# Reading a basic, grooved face: a nanobody against a BrnT family toxin

The target is a BrnT family toxin from Methanomicrobia; BrnT proteins are the toxin halves of toxin–antitoxin pairs. The surface in question poses a mixed chemical problem. It is crowded with positive charge, from Arg18, Arg37, Arg40, Arg42, Arg72 and Lys85, yet among those charges lie greasy and aromatic side chains: Leu44, Phe56, Val58, Ile69 and Tyr82. A binder has to answer the arginines and still bury something against the nonpolar patch.

Target sequence: MRIKRLNWDKRNVFHIARHRITVKDVEDACSDRHIARKVRDRYLIYAETKAGRHIFIVLEKTGDNFRPITARDVSESEKKIYKKKMK

The binder is a nanobody, and it works mostly through its long CDR3 loop. Numbering runs sequentially along each chain, not by an antibody scheme.

Starting nanobody: QVQLVESGGGLVQAGGSLRLSCAASRRLSSLNTVAWFRQAPGKEREFVAKIIIRNGRTTYGDSVKGRFTISRDNAEYLVYLQMDSLKPEDTAVYYCAADSDTRGFPEPELYQYWGQGTQVTVSS

Predicted structure:
């Protein structure tokens, strides 16, 4: 899925920071190779970073752009289940 | 549009039990997943348990596994959370949530319908 622009505000930056995820982590995950799935009005992103980090991101569409709602690390025990649910 | 209403919360001593109910305004078969979440003061909403309506598969958060049981009634309008061996750290507002197609992901941001919550307080 091609993601051109992410919208950031104080609330979503603060929320992902509680999960120890930065704006850069999400931007990199969305601009690099990833698995994407649309579920109703949400866009789910699963990405593996070059450092081997697995990140799950939930986006909402805002006009022509997307707004990250949440993001978190996917643990080793969760990887298979999350990849399966994404297909 | 689905409405969810929780009931059964209250005050209970540690080691005790409570059963929460979530009443749906439509048959559960119109939903994909029903889940319970909880939120303690100052904390993020935590996944507790979910049931996949189509096949009855259940999943539990690590902190409640073995102590809590999610189930549904035969009339297909009610989902229950049986909470046994309660601990003070189980104190929270408990929310029922549902969605039509998230394939049971545990992230609260993927649930489209939410109840108003019911307070559970576990005293030592």
């Amino acid at each position: 899925m091609r993601i051109k622009r992410l919208n950031w505000d104080k609330r979503n930056v603060f929320h992902i920071a509680r999960h120890r995820i930065t704006v850069k982590d999400v931007e990199d995950a969305c601009s690099d190779r990833h698995i994407a799935r649309k579920v109703r009005d949400r866009y789910l992103i699963y990405a593996e970073t070059k450092a081997g980090r697995h990140i799950f991101i939930v986006l909402e569409k805002t006009g022509d752009n997307f707004r990250p709602i949440t993001a978190r690390d996917v643990s080793e025990s969760e990887k298979k289940i999350y990849k399966k649910k994404m297909k | 549009q689905v409405q969810l209403v929780e009931s059964g919360g209250g005050l209970v001593q540690a080691g005790g039990s409570l059963r929460l109910s979530c009443a749906a305004s439509r048959r559960l078969s119109s939903l994909n997943t029903v889940a319970w979440f909880r939120q303690a003061p100052g904390k993020e909403r935590e996944f507790v348990a979910k049931i996949i309506i189509r096949n009855g598969r259940t999943t539990y958060g690590d902190s409640v596994k073995g102590r809590f049981t999610i189930s549904r009634d035969n009339a297909e309008y009610l989902v229950y959370l049986q909470m046994d061996s309660l601990k003070p750290e189980d104190t929270a507002v408990y929310y029922c949530a549902a969605d039509s197609d998230t394939r049971g992901f545990p992230e609260p941001e993927l649930y489209q319908y939410w109840g108003q919550g019911t307070q559970v307080t576990v005293s030592s």

In the starting model, binder Asp99 and Glu107 form salt bridges with target Arg40 and Arg72. Binder Phe105 and Leu110 cover the nonpolar patch, and framework Glu44 pairs with target Arg18. Binder Arg103, by contrast, sits near target Arg37, like charge beside like.

Everything here is computed, not measured: the structures are predictions, and a model's score of the interface, not an experiment, decides each outcome. A mutant becomes the running best only if it is predicted to bind better; otherwise its mutations are dropped.

## Gly104→Pro/Phe105→Tyr/Leu110→Ile

With Gly104→Pro/Phe105→Tyr/Leu110→Ile, binding to the target drops, per model. Binder Phe105 lies against target Leu44, Phe56, Tyr82, Lys85 and Met86; Tyr105 keeps only Tyr82 and adds Arg37. Ile110 holds its backbone hydrogen bond to target Arg40 but loses Arg42 and Val58. The whole pose shifts, and binder Glu44 loses its salt bridge with target Arg18. The added hydroxyl may suit the greasy patch poorly, though the three mutations can't be separated.

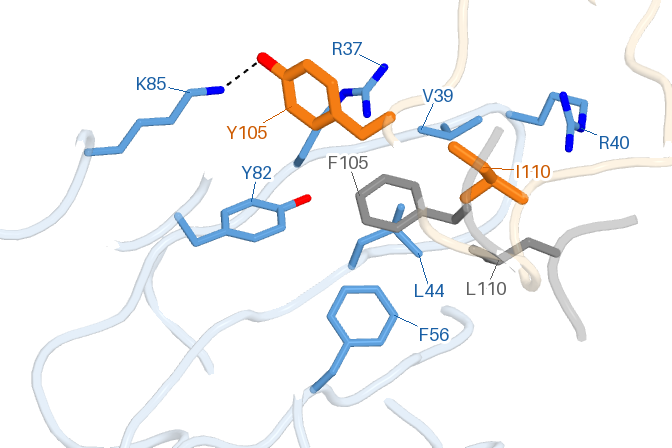
Leu110→Ile and Phe105→Tyr on the binder, old side chains gray and new ones orange, with target residues including Arg37, Leu44, Phe56 and Tyr82 in blue. The close-ups each come from a single predicted structure, whose polar contacts are dashed; a bond that most other predictions lack is treated as absent in the text.

## Asp99→Asn/Asp101→Arg/Phe105→Gln

Asp99→Asn/Asp101→Arg/Phe105→Gln, applied to this binder, is predicted to yield a much looser binder of the target. The model no longer settles on a trustworthy pose, so only the old contacts can guide us. Asn99 lacks the charge that pairs with target Arg40, Arg101 brings a positive charge to a region rich in arginine, and Gln105 swaps an aromatic ring for a polar chain. The charge changes are a likely part of the loss.

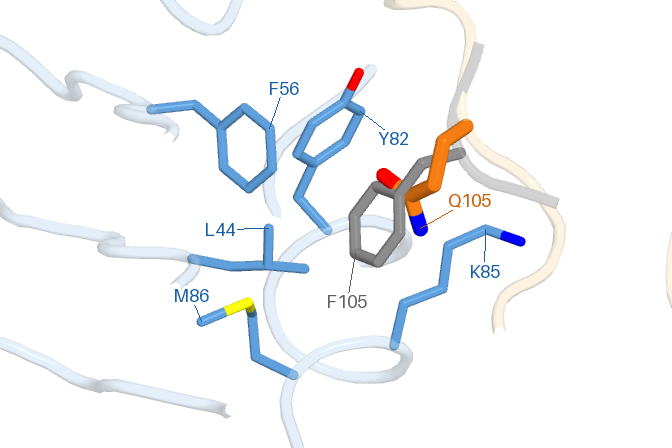
Phe105→Gln laid onto the earlier design's pose, with target Leu44, Phe56, Tyr82, Lys85 and Met86.

## Thr102→Asp/Arg103→Asp/Pro106→Asp

Looking at Thr102→Asp/Arg103→Asp/Pro106→Asp, the predicted call is a large reduction in binding. On paper, acids should please a basic surface, and Arg103 sits close to target Arg37. But Pro106 rests on target Tyr82, where a charged side chain offers little nonpolar cover. The binding pose becomes unreliable, so which of the three does the harm stays open.

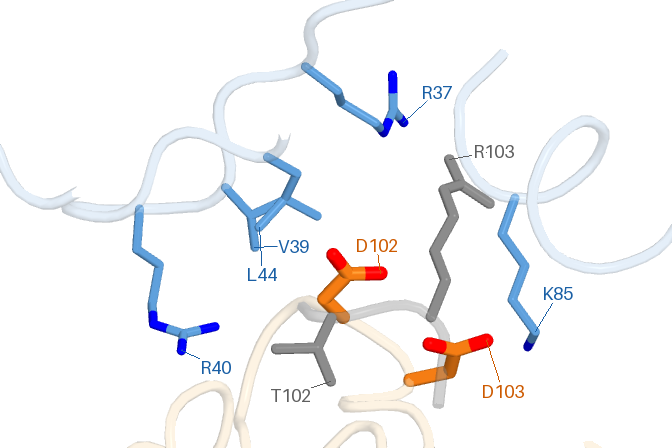
Arg103→Asp and Thr102→Asp laid onto the earlier design's pose, near target Arg37, Val39, Arg40 and Lys85.

## Arg103→Lys/Phe105→Ser/Glu107→Asp

Arg103→Lys/Phe105→Ser/Glu107→Asp is predicted to weaken binding to the target severely. Lys103 keeps the positive charge near target Arg37, so it relieves nothing. Asp107 keeps the acid that faces target Arg72, on a shorter chain. Ser105 is the starkest change, since it removes the ring that covers Leu44, Phe56 and Tyr82. Loss of that bulk probably contributes, but the mutant has no dependable pose to confirm it.

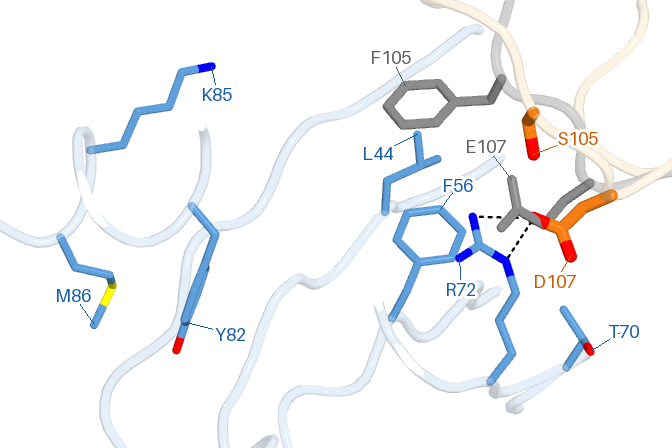
Glu107→Asp and Phe105→Ser, with target Leu44, Phe56, Arg72 and Tyr82.

## Thr102→Gln/Phe105→Glu/Pro106→Ile

Relative to the running best, Thr102→Gln/Phe105→Glu/Pro106→Ile makes the binder a far poorer binder of the target, by prediction. Glu105 could in principle attract target Lys85, but it puts a charge where Phe105 met Leu44 and Phe56. That mismatch is a plausible cause. Ile106 remains nonpolar, like the proline it replaces beside target Tyr82, and Thr102 has only slight contact to lose. No convincing pose emerges.

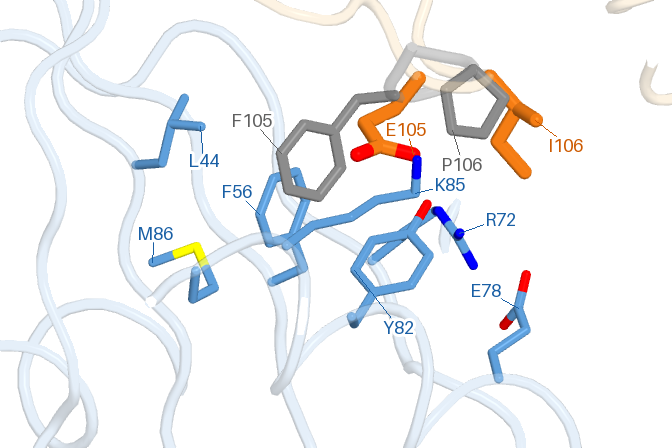
Phe105→Glu and Pro106→Ile laid onto the earlier design's pose, with target Leu44, Phe56, Arg72, Tyr82 and Lys85.

## Asp101→Asn/Phe105→Trp/Gln112→Gly

With Asp101→Asn/Phe105→Trp/Gln112→Gly, binding to the target falls steeply, per model. Trp105 is still aromatic, so polarity isn't the issue there; its larger size may be. Meanwhile Asn101 gives up a negative charge near target Arg40, and Gly112 removes the side chain that lies against that same arginine. The model can't place this mutant with confidence, and the three effects stay tangled.

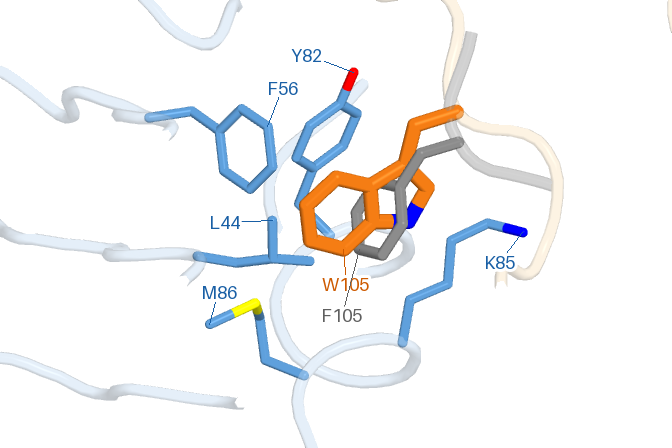
Phe105→Trp laid onto the earlier design's pose, with target Leu44, Phe56, Tyr82, Lys85 and Met86.

## Asp101→Gly/Gly104→Ala/Glu107→Pro

Asp101→Gly/Gly104→Ala/Glu107→Pro, applied to this binder, yields a much looser binder of the target, the model predicts. Binder Glu107 does several jobs at once: a salt bridge with target Arg72, a hydrogen bond to Tyr82, and packing on Phe56 and Tyr82. Pro107 has no charge to offer Arg72, which likely hurts. Asp101→Gly removes a second acid, and the pose is again uncertain.

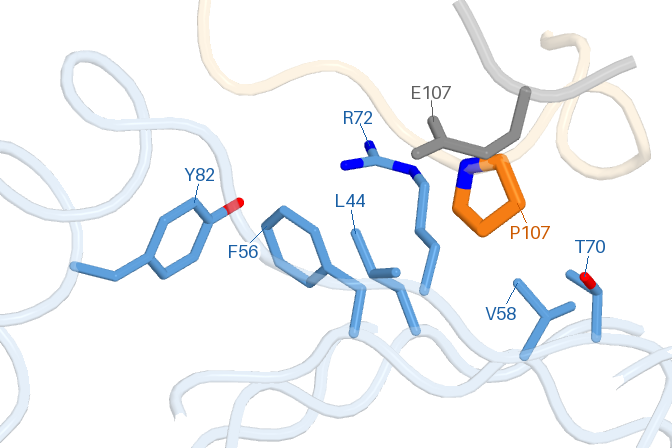
Glu107→Pro, with target Phe56, Arg72 and Tyr82 among the residues drawn.

## Lys50→Arg/Pro106→Leu/Glu109→Asp

Looking at Lys50→Arg/Pro106→Leu/Glu109→Asp, the predicted call is again a large reduction in binding. Arg50 keeps a positive charge near target Lys85. Asp109 keeps its acid but is shorter than the glutamate that reaches target His15, Ile69 and Thr70, so lost reach may matter. Leu106 is bulkier than proline beside Tyr82. Without a reliable pose, none of these can be singled out.

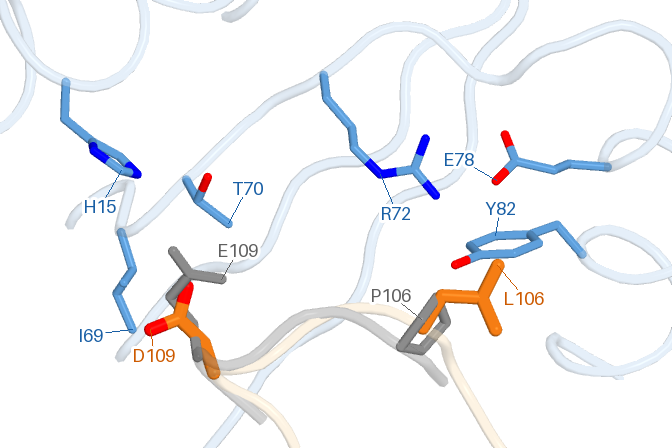
Glu109→Asp and Pro106→Leu, with target His15, Ile69, Thr70 and Tyr82 among the residues drawn.

## Arg57→Ser/Arg103→Gln/Pro106→Ile

Arg57→Ser/Arg103→Gln/Pro106→Ile is predicted to strengthen binding to the target, and all three mutations are carried forward. Gln103 replaces a like-charge neighbor of target Arg37 with a neutral side chain that hydrogen-bonds to Arg37 and Tyr46. Ile106 moves from Tyr82 to pack on target Arg72. The pose shifts, and binder Asp101 now forms a salt bridge with Arg37. Removing the Arg103 charge probably helps, but position 57 touches nothing steadily before or after, and the mutations came together.

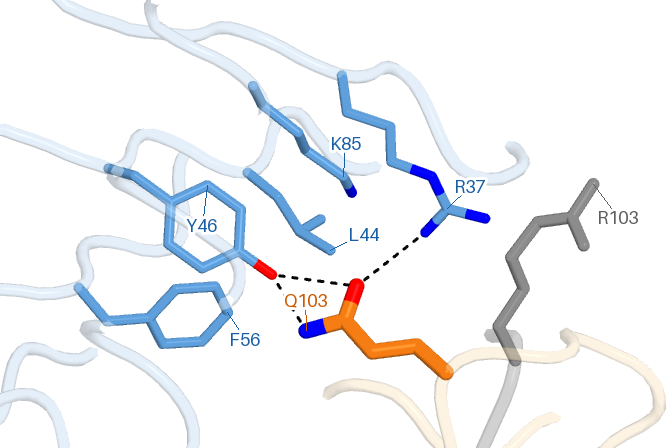
Arg103→Gln, with target Arg37, Leu44, Tyr46, Phe56 and Lys85.

## Ser100→Thr/Glu107→Asp/Gln112→Glu

Relative to the running best, Ser100→Thr/Glu107→Asp/Gln112→Glu makes an equivalent binder of the target, by prediction, so the running best stands. Asp107 keeps the salt bridge with target Arg72 but loses its packing on Phe56 and Arg72. Glu112 still lies on target Arg40 and gains a salt bridge with it. A charge gained and packing lost may roughly cancel; Thr100 adds only a glancing touch on Arg40.

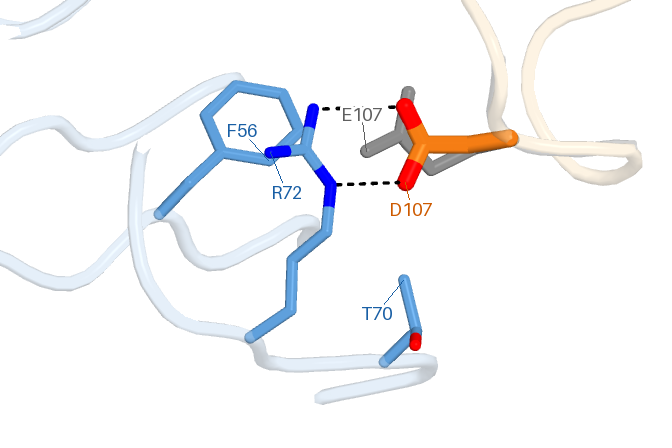
Glu107→Asp, with target Phe56, Thr70 and Arg72.

## Ser100→Asn/Asp101→Ser/Gln112→Asn

With Ser100→Asn/Asp101→Ser/Gln112→Asn, binding to the target drops heavily, per model. Binder Asp101 holds a salt bridge with target Arg37 and packs on Val39; uncharged Ser101 keeps only faint contact with Val39 and Arg40. Asn112 still lies against Arg40, and position 100 has no steady contact either way. The lost charge at 101 is the clearest visible change, though not an isolated one.

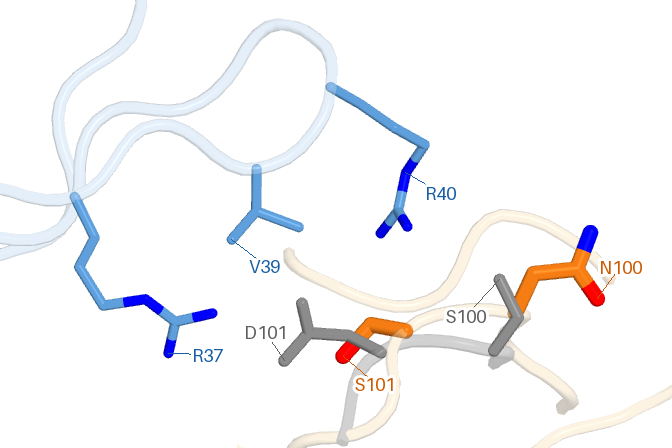
Asp101→Ser and Ser100→Asn, with target Arg37, Val39 and Arg40.

## Thr102→Lys/Glu107→Asp/Gln112→Glu

Thr102→Lys/Glu107→Asp/Gln112→Glu, applied to this binder, yields a tighter binder of the target, the model predicts, and becomes the running best. Asp107 keeps its salt bridge with target Arg72 and its packing there, giving up Phe56. Glu112 adds a salt bridge with Arg40, as opposite charges should allow. Lys102 has no steady contact, so the contacts don't show what it does. The same changes at 107 and 112 were predicted neutral alongside Ser100→Thr, so the company they keep seems to matter.

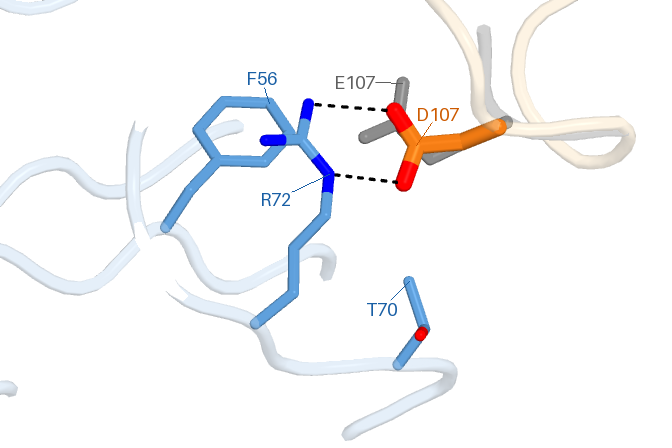
Glu107→Asp, with target Phe56, Thr70 and Arg72, in the mutant that also carries Thr102→Lys.

## Asp99→Ser/Gln103→Asp/Phe105→Leu

Looking at Asp99→Ser/Gln103→Asp/Phe105→Leu, the predicted call is a large reduction in binding. Ser99 loses the salt bridge with target Arg40. Asp103 gains one with Arg37, but gives up the hydrogen bonds and packing that Gln103 makes with Glu78 and Tyr82. An acid near target Glu78 is a poor match in charge, which may add to the loss. Leu105 still packs on Leu44.

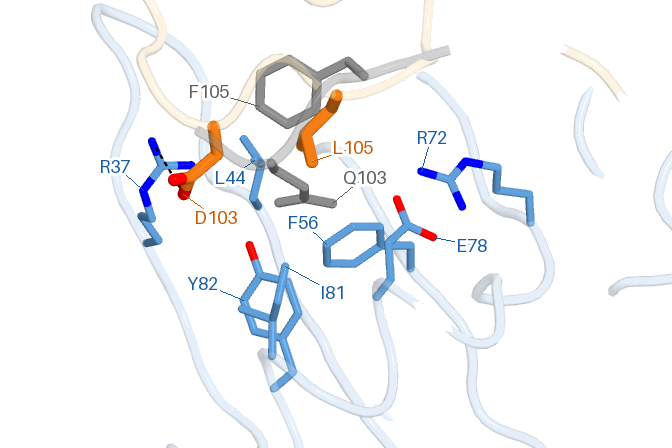
Gln103→Asp and Phe105→Leu, with target Arg37, Leu44, Glu78 and Tyr82 among the residues drawn.

## Asp99→Trp/Ile106→Trp/Glu109→Tyr

Asp99→Trp/Ile106→Trp/Glu109→Tyr is predicted to weaken binding to the target greatly. Trp99 can't replace the negative charge that binder Asp99 offers target Arg40. Trp106 and Tyr109 put large rings where Ile106 packs on Arg72 and Glu109 packs on Ile69. Lost charge and added bulk are both reasonable suspects, and the model finds no firm pose to choose between them.

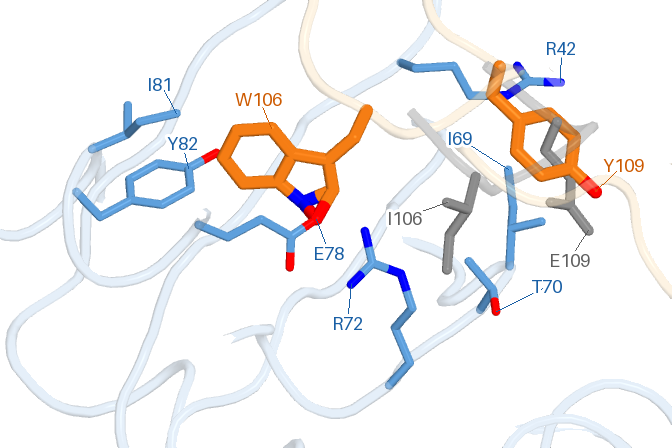
Glu109→Tyr and Ile106→Trp, with target Ile69, Arg72, Glu78 and Tyr82 among the residues drawn.

## Asp101→Gln/Asp107→Gly/Glu109→Val

Relative to the running best, Asp101→Gln/Asp107→Gly/Glu109→Val makes a far poorer binder of the target, by prediction. All three mutations remove acids from the binder. Two of those acids, Asp101 and Asp107, hold salt bridges with target Arg37 and Arg72, and neither glutamine nor glycine can replace that charge. This probably accounts for much of the drop, although the mutant's pose is too uncertain to inspect.

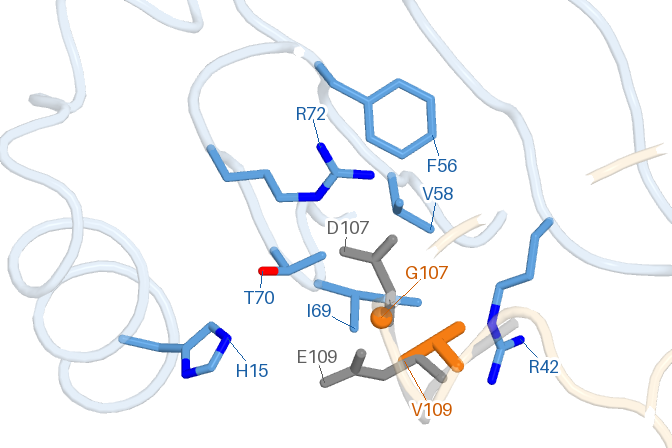
Asp107→Gly and Glu109→Val laid onto the earlier design's pose, with target His15, Phe56, Ile69 and Arg72 among the residues drawn.

## Asp99→Ser/Ile106→Met/Leu110→Gly

With Asp99→Ser/Ile106→Met/Leu110→Gly, binding to the target falls far, per model. Binder Leu110 packs on target Arg42, Leu44, Phe56 and Val58, and glycine has no side chain to do so. Ser99 also gives up the charge that meets Arg40. Met106 stays nonpolar, so it is the gentler change on paper. The lost leucine likely matters, but no credible pose survives to test that.

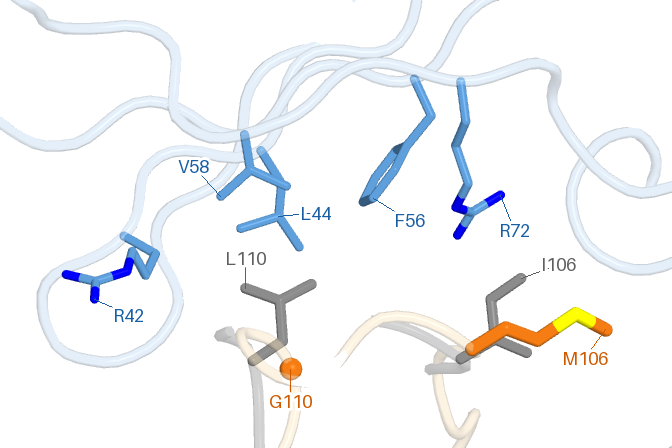
Leu110→Gly and Ile106→Met laid onto the earlier design's pose, with target Arg42, Leu44, Phe56, Val58 and Arg72.

## Asn55→Ser/Asp107→Glu/Glu112→Gln

Asn55→Ser/Asp107→Glu/Glu112→Gln, applied to this binder, is predicted to yield a much looser binder of the target. Glu107 keeps the salt bridge with target Arg72 and regains Phe56. Gln112 still packs on Arg40 but, being neutral, loses its salt bridge. Binder Gln103 also loses its contacts with Glu78. Position 55 has no steady contact in either model. The missing charge at 112 may contribute, but these changes look small for so large a drop.

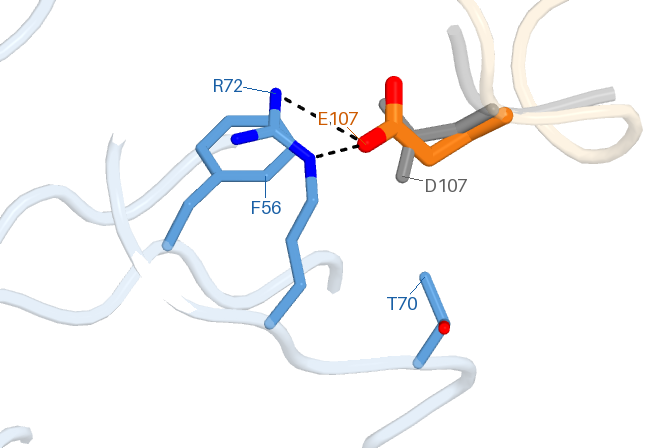
Asp107→Glu, with target Phe56, Thr70 and Arg72.

## Gln103→Gly/Asp107→Glu/Glu112→Asp

Looking at Gln103→Gly/Asp107→Glu/Glu112→Asp, the predicted call is a large reduction in binding. Binder Gln103 hydrogen-bonds to target Arg37, Glu78 and Tyr82 and packs on Phe56; Gly103 has no side chain for any of this. Positions 107 and 112 both stay acidic, only changing length. The emptied position 103 is the likeliest weakness, but the pose is not dependable and the mutations aren't separated.

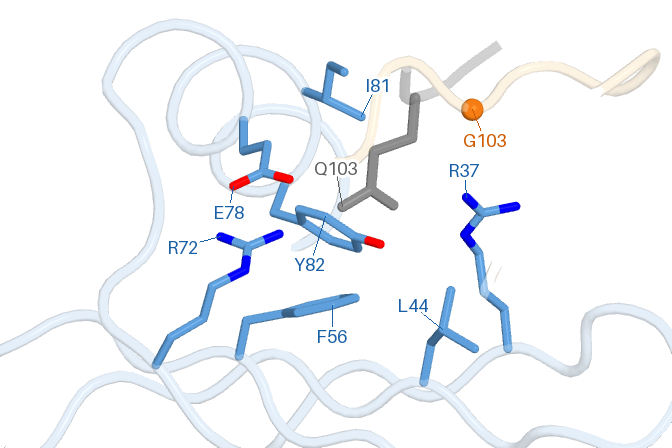
Gln103→Gly laid onto the earlier design's pose, with target Arg37, Phe56, Glu78 and Tyr82 among the residues drawn.

## The overall best

The best design carries Arg57→Ser, Thr102→Lys, Arg103→Gln, Pro106→Ile, Glu107→Asp and Gln112→Glu. It is predicted to bind far better than the starting nanobody, with moderate confidence in the modelled interface.

Final nanobody: QVQLVESGGGLVQAGGSLRLSCAASRRLSSLNTVAWFRQAPGKEREFVAKIIIRNGSTTYGDSVKGRFTISRDNAEYLVYLQMDSLKPEDTAVYYCAADSDKQGFIDPELYEYWGQGTQVTVSS

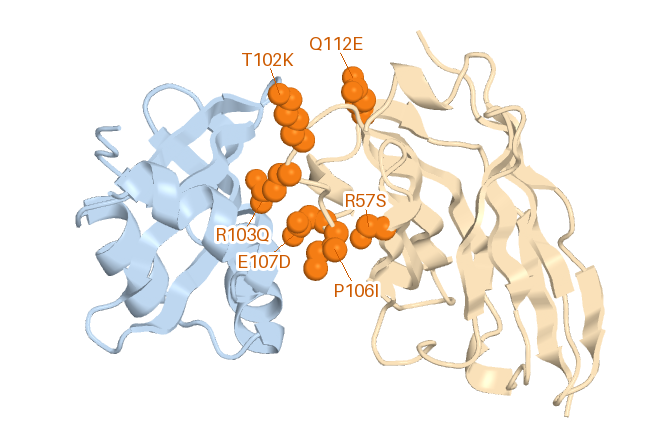
The whole final complex, target pale blue and binder pale orange, with side chains that differ from the start shown as orange spheres.

## What this target wants from a binder

The predictions favor a CDR3 that sets acids against the target's arginines. In the final model, binder Asp99 and Glu112 pair with Arg40, Asp101 with Arg37, and Asp107 with Arg72. Every mutant that neutralizes 99 or 101 is predicted to be far worse, though always alongside other changes. At 107, both Asp and Glu can make the salt bridge, while Pro and Gly appear only in much poorer mutants.

Between the charges, the loop needs nonpolar cover. Phe105 and Leu110 are best kept: every replacement tried there, even a conservative one, comes with a predicted loss. Position 106 seems to want something modest and nonpolar, but Ile appears in both a poorer and a better mutant, so context counts. Glu109 is also worth keeping, since no substitute there fares well.

Position 103 favors a neutral, polar side chain that can reach Arg37, Glu78 and Tyr82. Gln fits, whereas Lys, Asp and Gly all appear in much weaker predicted binders. Lys102 belongs to the best design for reasons its contacts don't reveal.

What to avoid, then, is stripping acids from the arginine contacts, putting polar or charged groups in place of Phe105, and assuming that any new salt bridge pays for lost packing. Because mutations always came in threes, these are leanings to test one at a time, not settled rules.